# Substitutions in a minibinder against a PIN family toxin

The target was the PIN family toxin component of a toxin-antitoxin system from a Chloroflexota bacterium.

Target sequence: MTKFVTAVFDTNILVRLRLAKSKAIRKLWDALLAGEFELITSESILAELDRVLHYPRIFDSNRLSDESVAEFIDTLRRKAVLIEELYEVWRVDEDETDNMFLAAALETYADYLVSEDKHLRAIKYYHGVQIVGLAQFQKEIGL

Starting binder sequence: MTKEELEKELDIKRKEKMELARQALAVSNIADDVKYKGDESAPNYIPQSSENYDPEKAKELWAQVEQVFKEKAELQEQIKKL

Predicted complex (target, then binder):
Amino acid sequence: MTKFVTAVFDTNILVRLRLAKSKAIRKLWDALLAGEFELITSESILAELDRVLHYPRIFDSNRLSDESVAEFIDTLRRKAVLIEELYEVWRVDEDETDNMFLAAALETYADYLVSEDKHLRAIKYYHGVQIVGLAQFQKEIGL
Amino acid sequence: MTKEELEKELDIKRKEKMELARQALAVSNIADDVKYKGDESAPNYIPQSSENYDPEKAKELWAQVEQVFKEKAELQEQIKKL
Repeated sequence: MTKFVTAVFDTNILVRLRLAKSKAIRKLWDALLAGEFELITSESILAELDRVLHYPRIFDSNRLSDESVAEFIDTLRRKAVLIEELYEVWRVDEDETDNMFLAAALETYADYLVSEDKHLRAIKYYHGVQIVGLAQFQKEIGL
Repeated sequence: MTKEELEKELDIKRKEKMELARQALAVSNIADDVKYKGDESAPNYIPQSSENYDPEKAKELWAQVEQVFKEKAELQEQIKKL
């Protein structure tokens, strides 16, 4: 499958992929594995994901293990395009971690940043990147 | 068009979108909220100079980016219907 759409996912979307609690999320994971879109990520984003997956509210409640978290992150490294993190962005003051998603999207001219975060969603369009929610992204890639 | 022909057109549009976005950013004033840490000879470097700022050109280029994006979406819909 030729990769026609590129997207950065925020940490919350990545957490939802790991937890796989809805049919919509499982279909999105299958689409990533099948190469139906290109995920863009970075070591900083993966480090944030690792940290968040270890919050007791998430880690304990979903019976995760260190091994299963590491395996998920390794899968993302193999399936996604890892950027060099050559850009720094200061667009969102309220949550500095949101800027790393914008930076990753800018560095690669990504089509989408997928997020449900209100601060990112309020931007709507950042230097050629469309900031959309999960439902809209799934519609755009034919899910 | 066949699926193969549509996918070839999508790849062309993807490359067109990337180049137009690069050109648009080069004439956009992004230095206020963006800093580049890499080598300026890198192919994805976006020049960060207010001397290049051309808001009318930027508007034209961003409109072209939006048009290419619409064309990509239409091609993706055609593939979905196959």

All structures and outcomes described here were predicted computationally, and none was verified by measurement.

## Round 1: L25Y

The predicted effect of L25Y was to weaken binding greatly. Leu25, in the binder's first helix, had rested against the target's Leu106, Tyr109 and His127. With tyrosine there, the binder could not be placed reliably, perhaps because this version of the interface did not accommodate the larger ring.

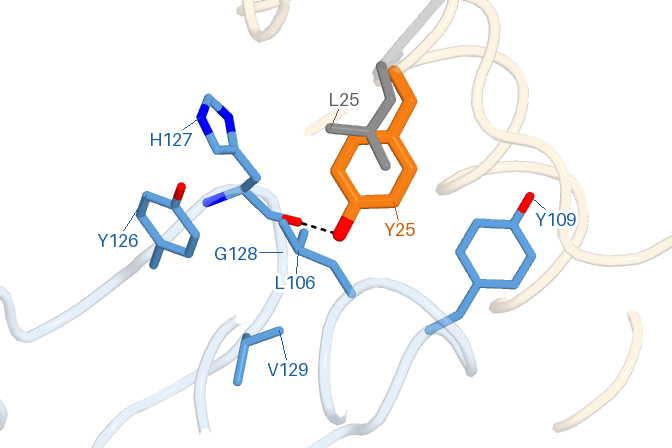
L25Y, with the old side chain in gray, the new in orange, and target residues including Leu106, Tyr109 and His127 in blue. In every panel, a dashed line is a polar contact in that particular model; the discussion ignores those that don't recur across predictions.

## Round 2: D33E

With D33E, the binder was expected to bind about as tightly as before. Both acidic residues paired their backbone with that of target Trp90 and hydrogen-bonded to target Tyr126. The extra methylene apparently added nothing in this loop, and the aspartate was kept.

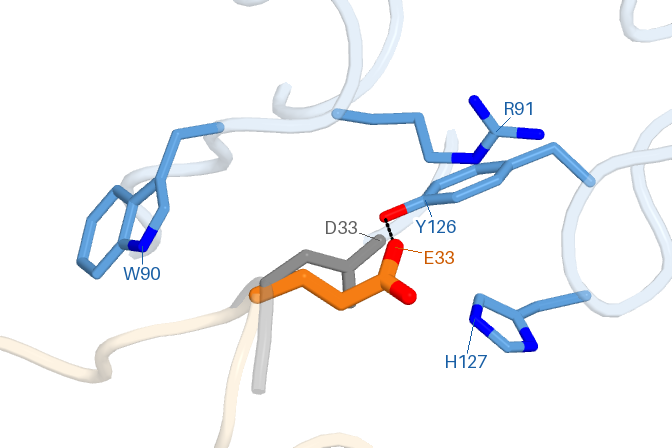
D33E beside target Trp90, Arg91, Tyr126 and His127.

## Round 3: L10D/L25Q/K35A/F69Y

This variant's predicted affinity sank far below that of the starting design, and no dependable complex emerged. Binder Leu10 had lain against target Phe4, Lys35 against target Trp90, and Phe69 against target Asp111, Tyr112 and Gln130. Making two leucines polar and shortening the lysine plausibly cost nonpolar contact, though no single substitution could be blamed.

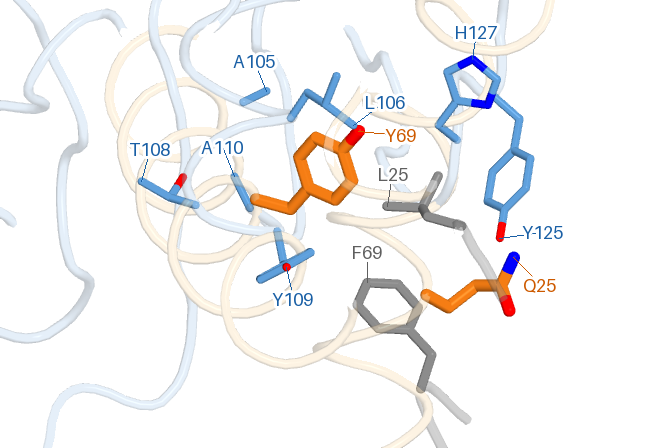
L25Q and F69Y with target residues including Leu106, Tyr109 and His127.

## Round 4: D11N

D11N left the binder's modelled hold on the target essentially as it was, and was not retained. Binder Asp11 had only grazed target Phe4, and asparagine made no lasting contact, so this charge seemed to matter little.

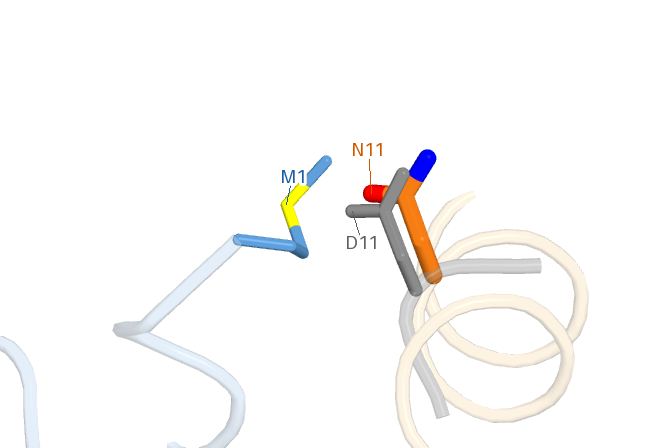
D11N with target Met1.

## Round 5: L25A/Y36D/K37A/F69W

Had this set been adopted, the target would have been held far more weakly, according to the prediction. No trustworthy binding mode was found. The set removed the binder's Tyr36 ring from target Leu86 and Tyr87, and its Lys37 salt bridge from target Glu88. Those losses, the shortened residue 25 or the enlarged residue 69 could each have contributed.

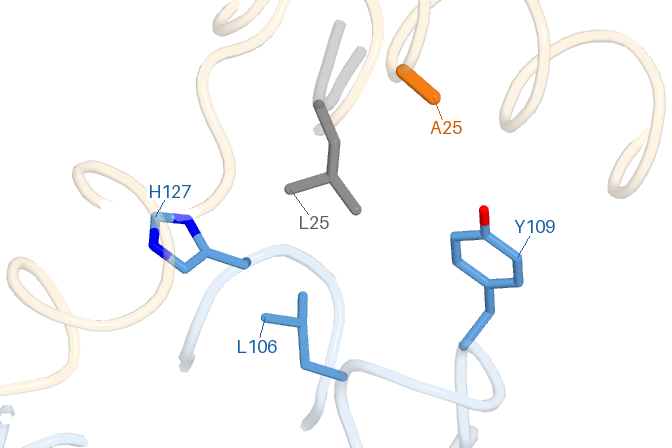
L25A beside target Leu106, Tyr109 and His127.

## Round 6: N44K

Carrying N44K, the design was predicted to be a far stronger binder, and it became the best design so far. The backbone of binder Asn44 had hydrogen-bonded to target Tyr87, which the lysine merely brushed.

Elsewhere, binder Ile30, Val34 and Lys37 gained contacts with target Leu106, Val89 and Leu86, respectively, while some contacts with target Tyr109, Gln130 and Gly142 disappeared. The benefit was therefore probably indirect, with the altered loop seating the binder's short strand better.

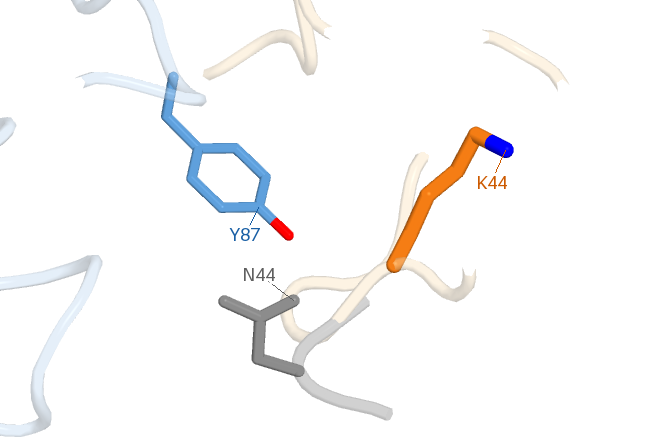
N44K beside target Tyr87.

## Round 7: L25W/V34I/F69Y/K80Q

Together, these substitutions sharply weakened computed binding relative to the N44K design, and left the complex undefined. Three of them enlarged side chains already touching the target, including binder Val34 against target Tyr87 and Val89. Crowding was possible, but the fourth also replaced a lysine that had bonded to the backbone of target Ile141.

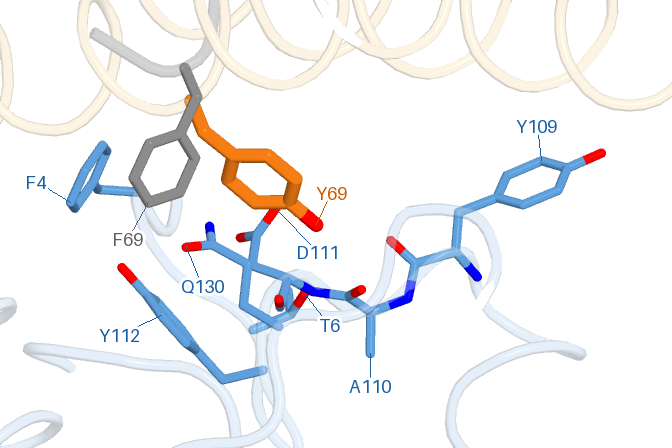
F69Y with target residues including Phe4, Asp111 and Tyr112.

## Round 8: K35R

With K35R, the binder was expected to bind much less tightly. Lys35, in the binder's strand, had paired backbone to backbone with target Glu88 and lain against target Trp90. Arginine preserved the charge, yet gave no reliable structure from which to explain the loss.

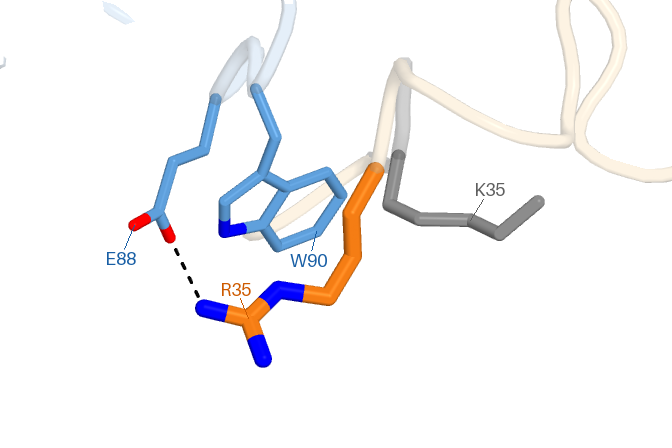
K35R beside target Glu88 and Trp90.

## Round 9: Q48F

The Q48F variant's predicted affinity fell far below that of the best design so far. The new ring packed against target Tyr87, which glutamine had hardly reached. However, binder Lys37 and Ile46 lost their packing on that tyrosine, and binder Tyr45 lost its backbone hydrogen bond to it. In this setting, the phenylalanine appeared to displace more useful partners.

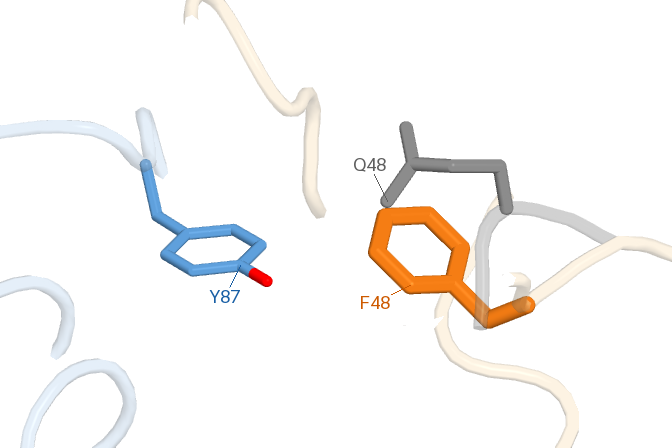
Q48F beside target Tyr87.

## Round 10: L25Y

L25Y left the modelled hold tighter than that of the best design so far, and was carried forward with N44K. Binder Tyr25 kept the leucine's contact with target Tyr109, gave up target His127, and added a hydrogen bond to the backbone of target Leu106.

The same substitution had fared badly in round 1, and the only difference was N44K. The adjusted interface may have let the tyrosine hydroxyl reach a partner.

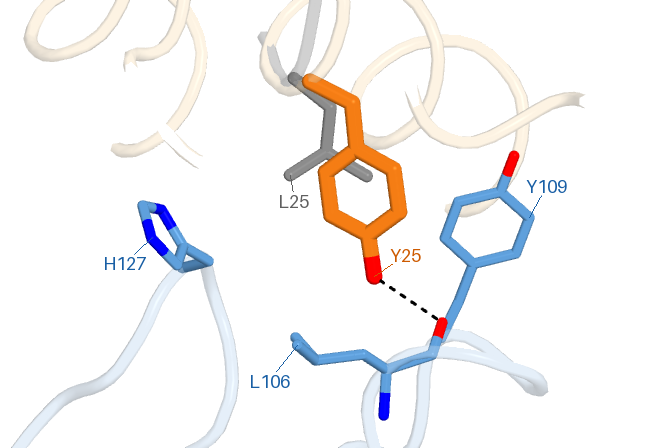
L25Y beside target Leu106, Tyr109 and His127.

## Round 11: K35R/Q48F/S49T/S50A

Adopting this set would have meant a far weaker predicted hold than that of the L25Y/N44K design. The binder found no convincing position. Its Ser49 and Ser50 had made no steady target contact, which cast suspicion on the other two substitutions, although the serines might have helped shape the loop.

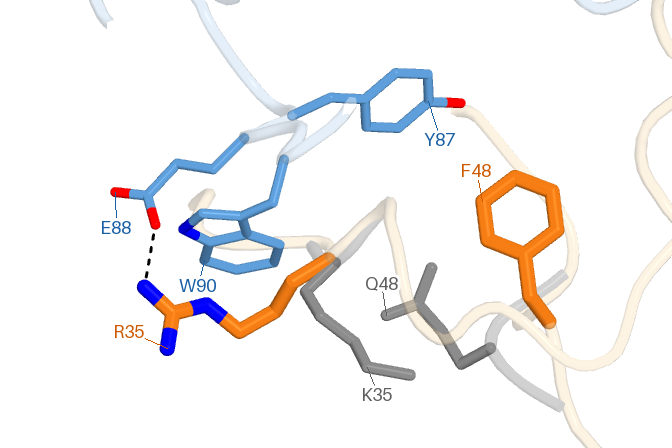
K35R and Q48F with target Tyr87, Glu88 and Trp90.

## Round 12: K35R

With K35R as its only new substitution, the design was again predicted to be a much weaker binder. No credible arrangement replaced the lysine's contacts with target Glu88 and Trp90, so binder Tyr25 was evidently not enough to make arginine acceptable.

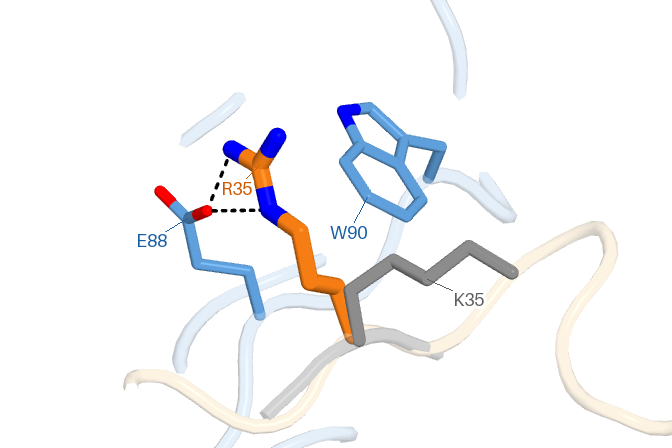
K35R with target Glu88 and Trp90.

## Round 13: D11Y/K37R/K44F/Y45F

What this combination did to predicted binding was weaken it severely, leaving the binder's placement uncertain. Binder Lys37 had lain along target Leu86, Tyr87 and Glu88, and binder Tyr45 had hydrogen-bonded to the backbone of target Glu107. Phenylalanine lacks the hydroxyl for that bond, but its effect could not be separated from the rest.

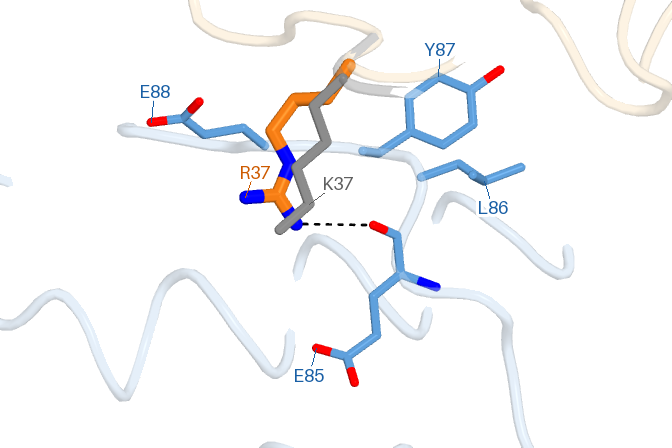
K37R beside target Glu85, Leu86, Tyr87 and Glu88.

## Round 14: Y36L

With Y36L, much looser binding was expected, and no well-defined complex formed. Tyr36, in the binder's strand, had covered target Leu86 and Tyr87. Hydrophobicity alone seemed insufficient there, suggesting a need for the tyrosine's broad ring or its hydroxyl.

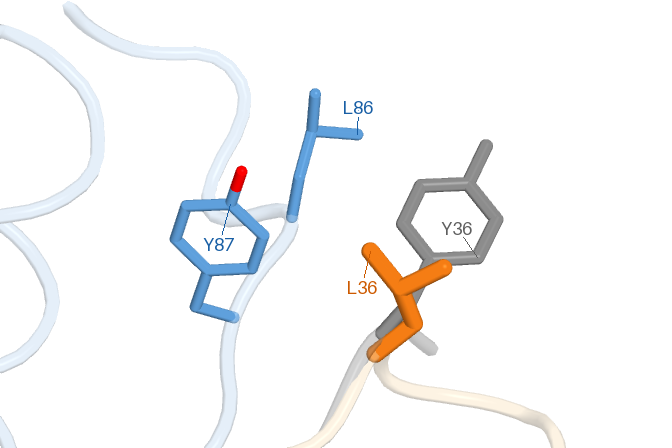
Y36L beside target Leu86 and Tyr87.

## Round 15: K17L/D33T/K35W/Y36I

This variant's computed affinity dropped far below that of the best design so far. The binder shifted, keeping its backbone bonds to target Glu88 and Trp90 while shedding side-chain interactions. Its residue 17 lost a salt bridge to target Asp111 and a bond to the backbone of target Tyr109. Its residue 33 lost the bond to target Tyr126, and its Ile36 scarcely reached target Leu86. Backbone pairing apparently could not make up for these losses.

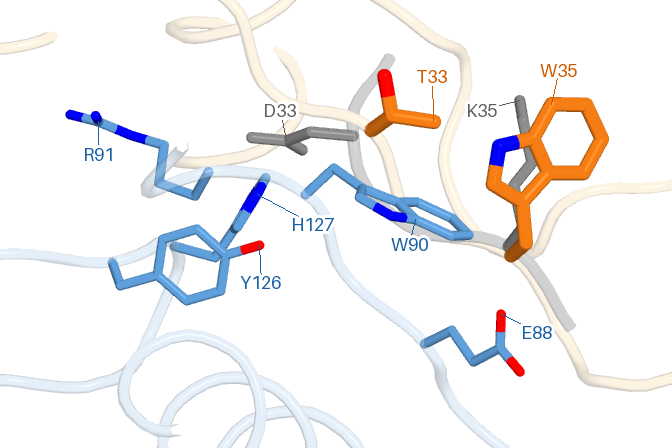
D33T and K35W with target residues including Glu88, Trp90 and Tyr126.

## Round 16: E7D/D11E/K44E/I46A

These substitutions left the predicted hold far looser, with no reliable bound structure. Binder residues 7 and 11 had been marginal, whereas its Ile46 had nestled against target Tyr87 and Leu106. Trimming that side chain and reversing the charge at binder position 44, near an acidic stretch of the target, were both plausible causes.

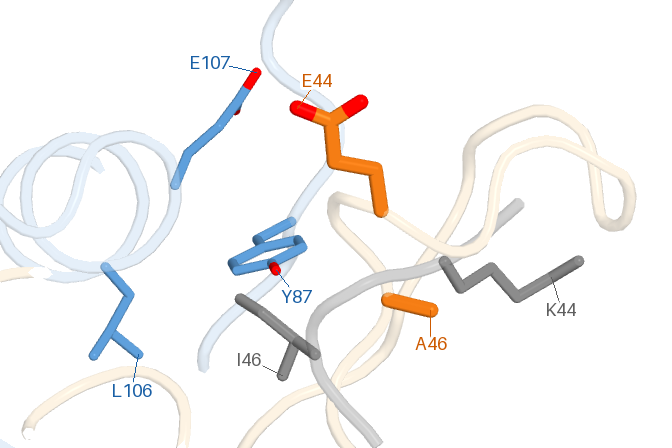
I46A and K44E with target Tyr87, Leu106 and Glu107.

## Round 17: K72M

Had K72M been adopted, the target would have been held more weakly, by prediction. Methionine preserved the contact between the binder's second helix and target Phe4, but could not donate the lysine's hydrogen bond to that residue's backbone. The binder moved, trading its Lys17 salt bridge with target Asp111 for one between its Arg14 and target Glu38. Its Met18 and Tyr25 also left target Tyr109, and the gains seemingly fell short of the losses.

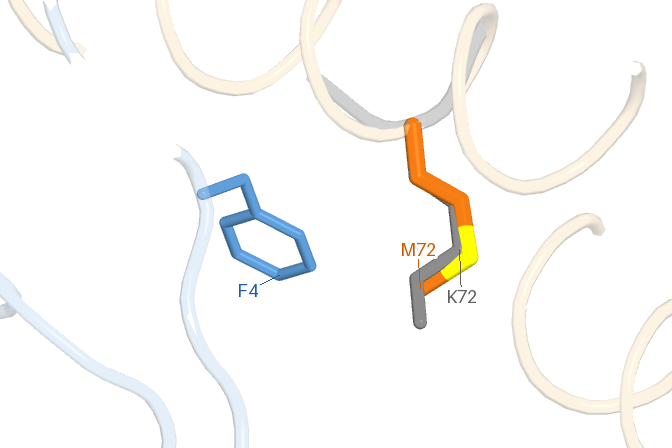
K72M beside target Phe4.

## Round 18: K35R/Q48F/F69K/Q76K

Carrying these substitutions, the design was predicted to bind more strongly than the best design so far, and all four were kept. In a shifted arrangement, binder Arg35 retained the lysine's contacts and added a salt bridge to target Glu88, while binder Phe48 lay against target Tyr87.

Binder Lys69 gave up the phenylalanine's packing around target Phe4 and Tyr112 for contact with target Tyr109 and a salt bridge to target Asp111. Binder Lys76 stayed on target Phe4 and added a bond to the backbone of target Gly35.

K35R and Q48F had each been unfavorable alone. The new lysines may have encouraged a position that suited them, although no variant isolated either lysine.

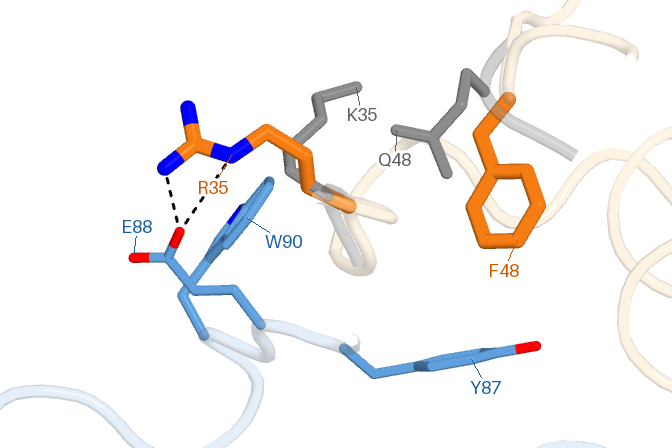
K35R and Q48F beside target Tyr87, Glu88 and Trp90.

## Round 19: K17R/A21V/V34T/Y36F

The computed effect of this set was to weaken binding greatly. Binder residue 17 left target Tyr109 and bonded to the backbone of target Thr108 instead. Binder Thr34 gained a hydrogen bond to target Tyr126 but lost the valine's packing on target Tyr87 and Val89. Binder Val21 and Phe36 kept their predecessors' contacts, making positions 17 and 34 the likelier, though unproven, causes.

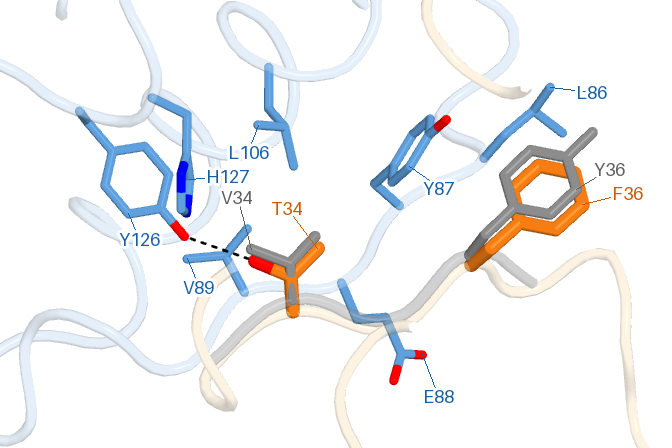
V34T and Y36F with target residues including Leu86, Tyr87, Val89 and Tyr126.

## The resulting design: L25Y/K35R/N44K/Q48F/F69K/Q76K

The best design overall came from round 18 and was predicted to bind far more strongly than the starting one.

Final binder sequence: MTKEELEKELDIKRKEKMELARQAYAVSNIADDVRYKGDESAPKYIPFSSENYDPEKAKELWAQVEQVKKEKAELKEQIKKL

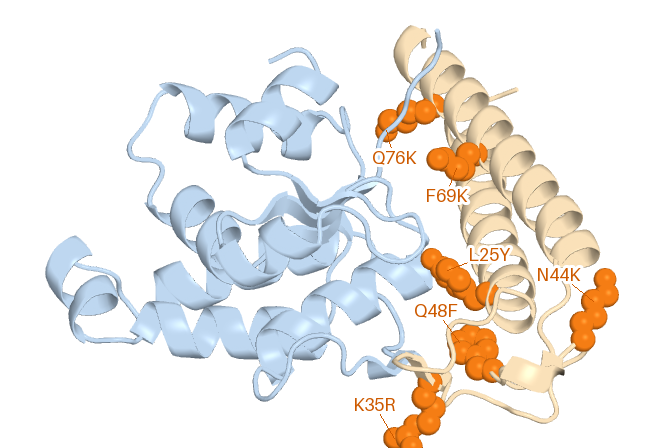
The final complex, with the target in pale blue, the binder in pale orange, and side chains that differ from the start as orange spheres.

## What the target asked of a binder

The predictions favored a binder whose residues 33, 35 and 37 paired their backbones with target Trp90, Glu88 and Leu86. Along that segment, they favored an acidic residue at 33 to reach target Tyr126, and valine at 34 and tyrosine at 36 to cover the nonpolar surface around target Tyr87. Once binder Lys44 was present, tyrosine was preferred at position 25, where it could both pack and hydrogen-bond to the target's backbone.

Around this center, the favored design set positive side chains against acidic ones: binder Arg14 and Lys72 met target Glu38, binder Arg35 met target Glu88, and binder Lys69 met target Asp111.

The predictions disfavored leucine at binder position 36, methionine at 72, and sets that stripped nonpolar contacts or replaced Lys17. Binder Tyr25, Arg35 and Phe48 were favored only alongside particular other substitutions, so the predictions argued against introducing them without that support.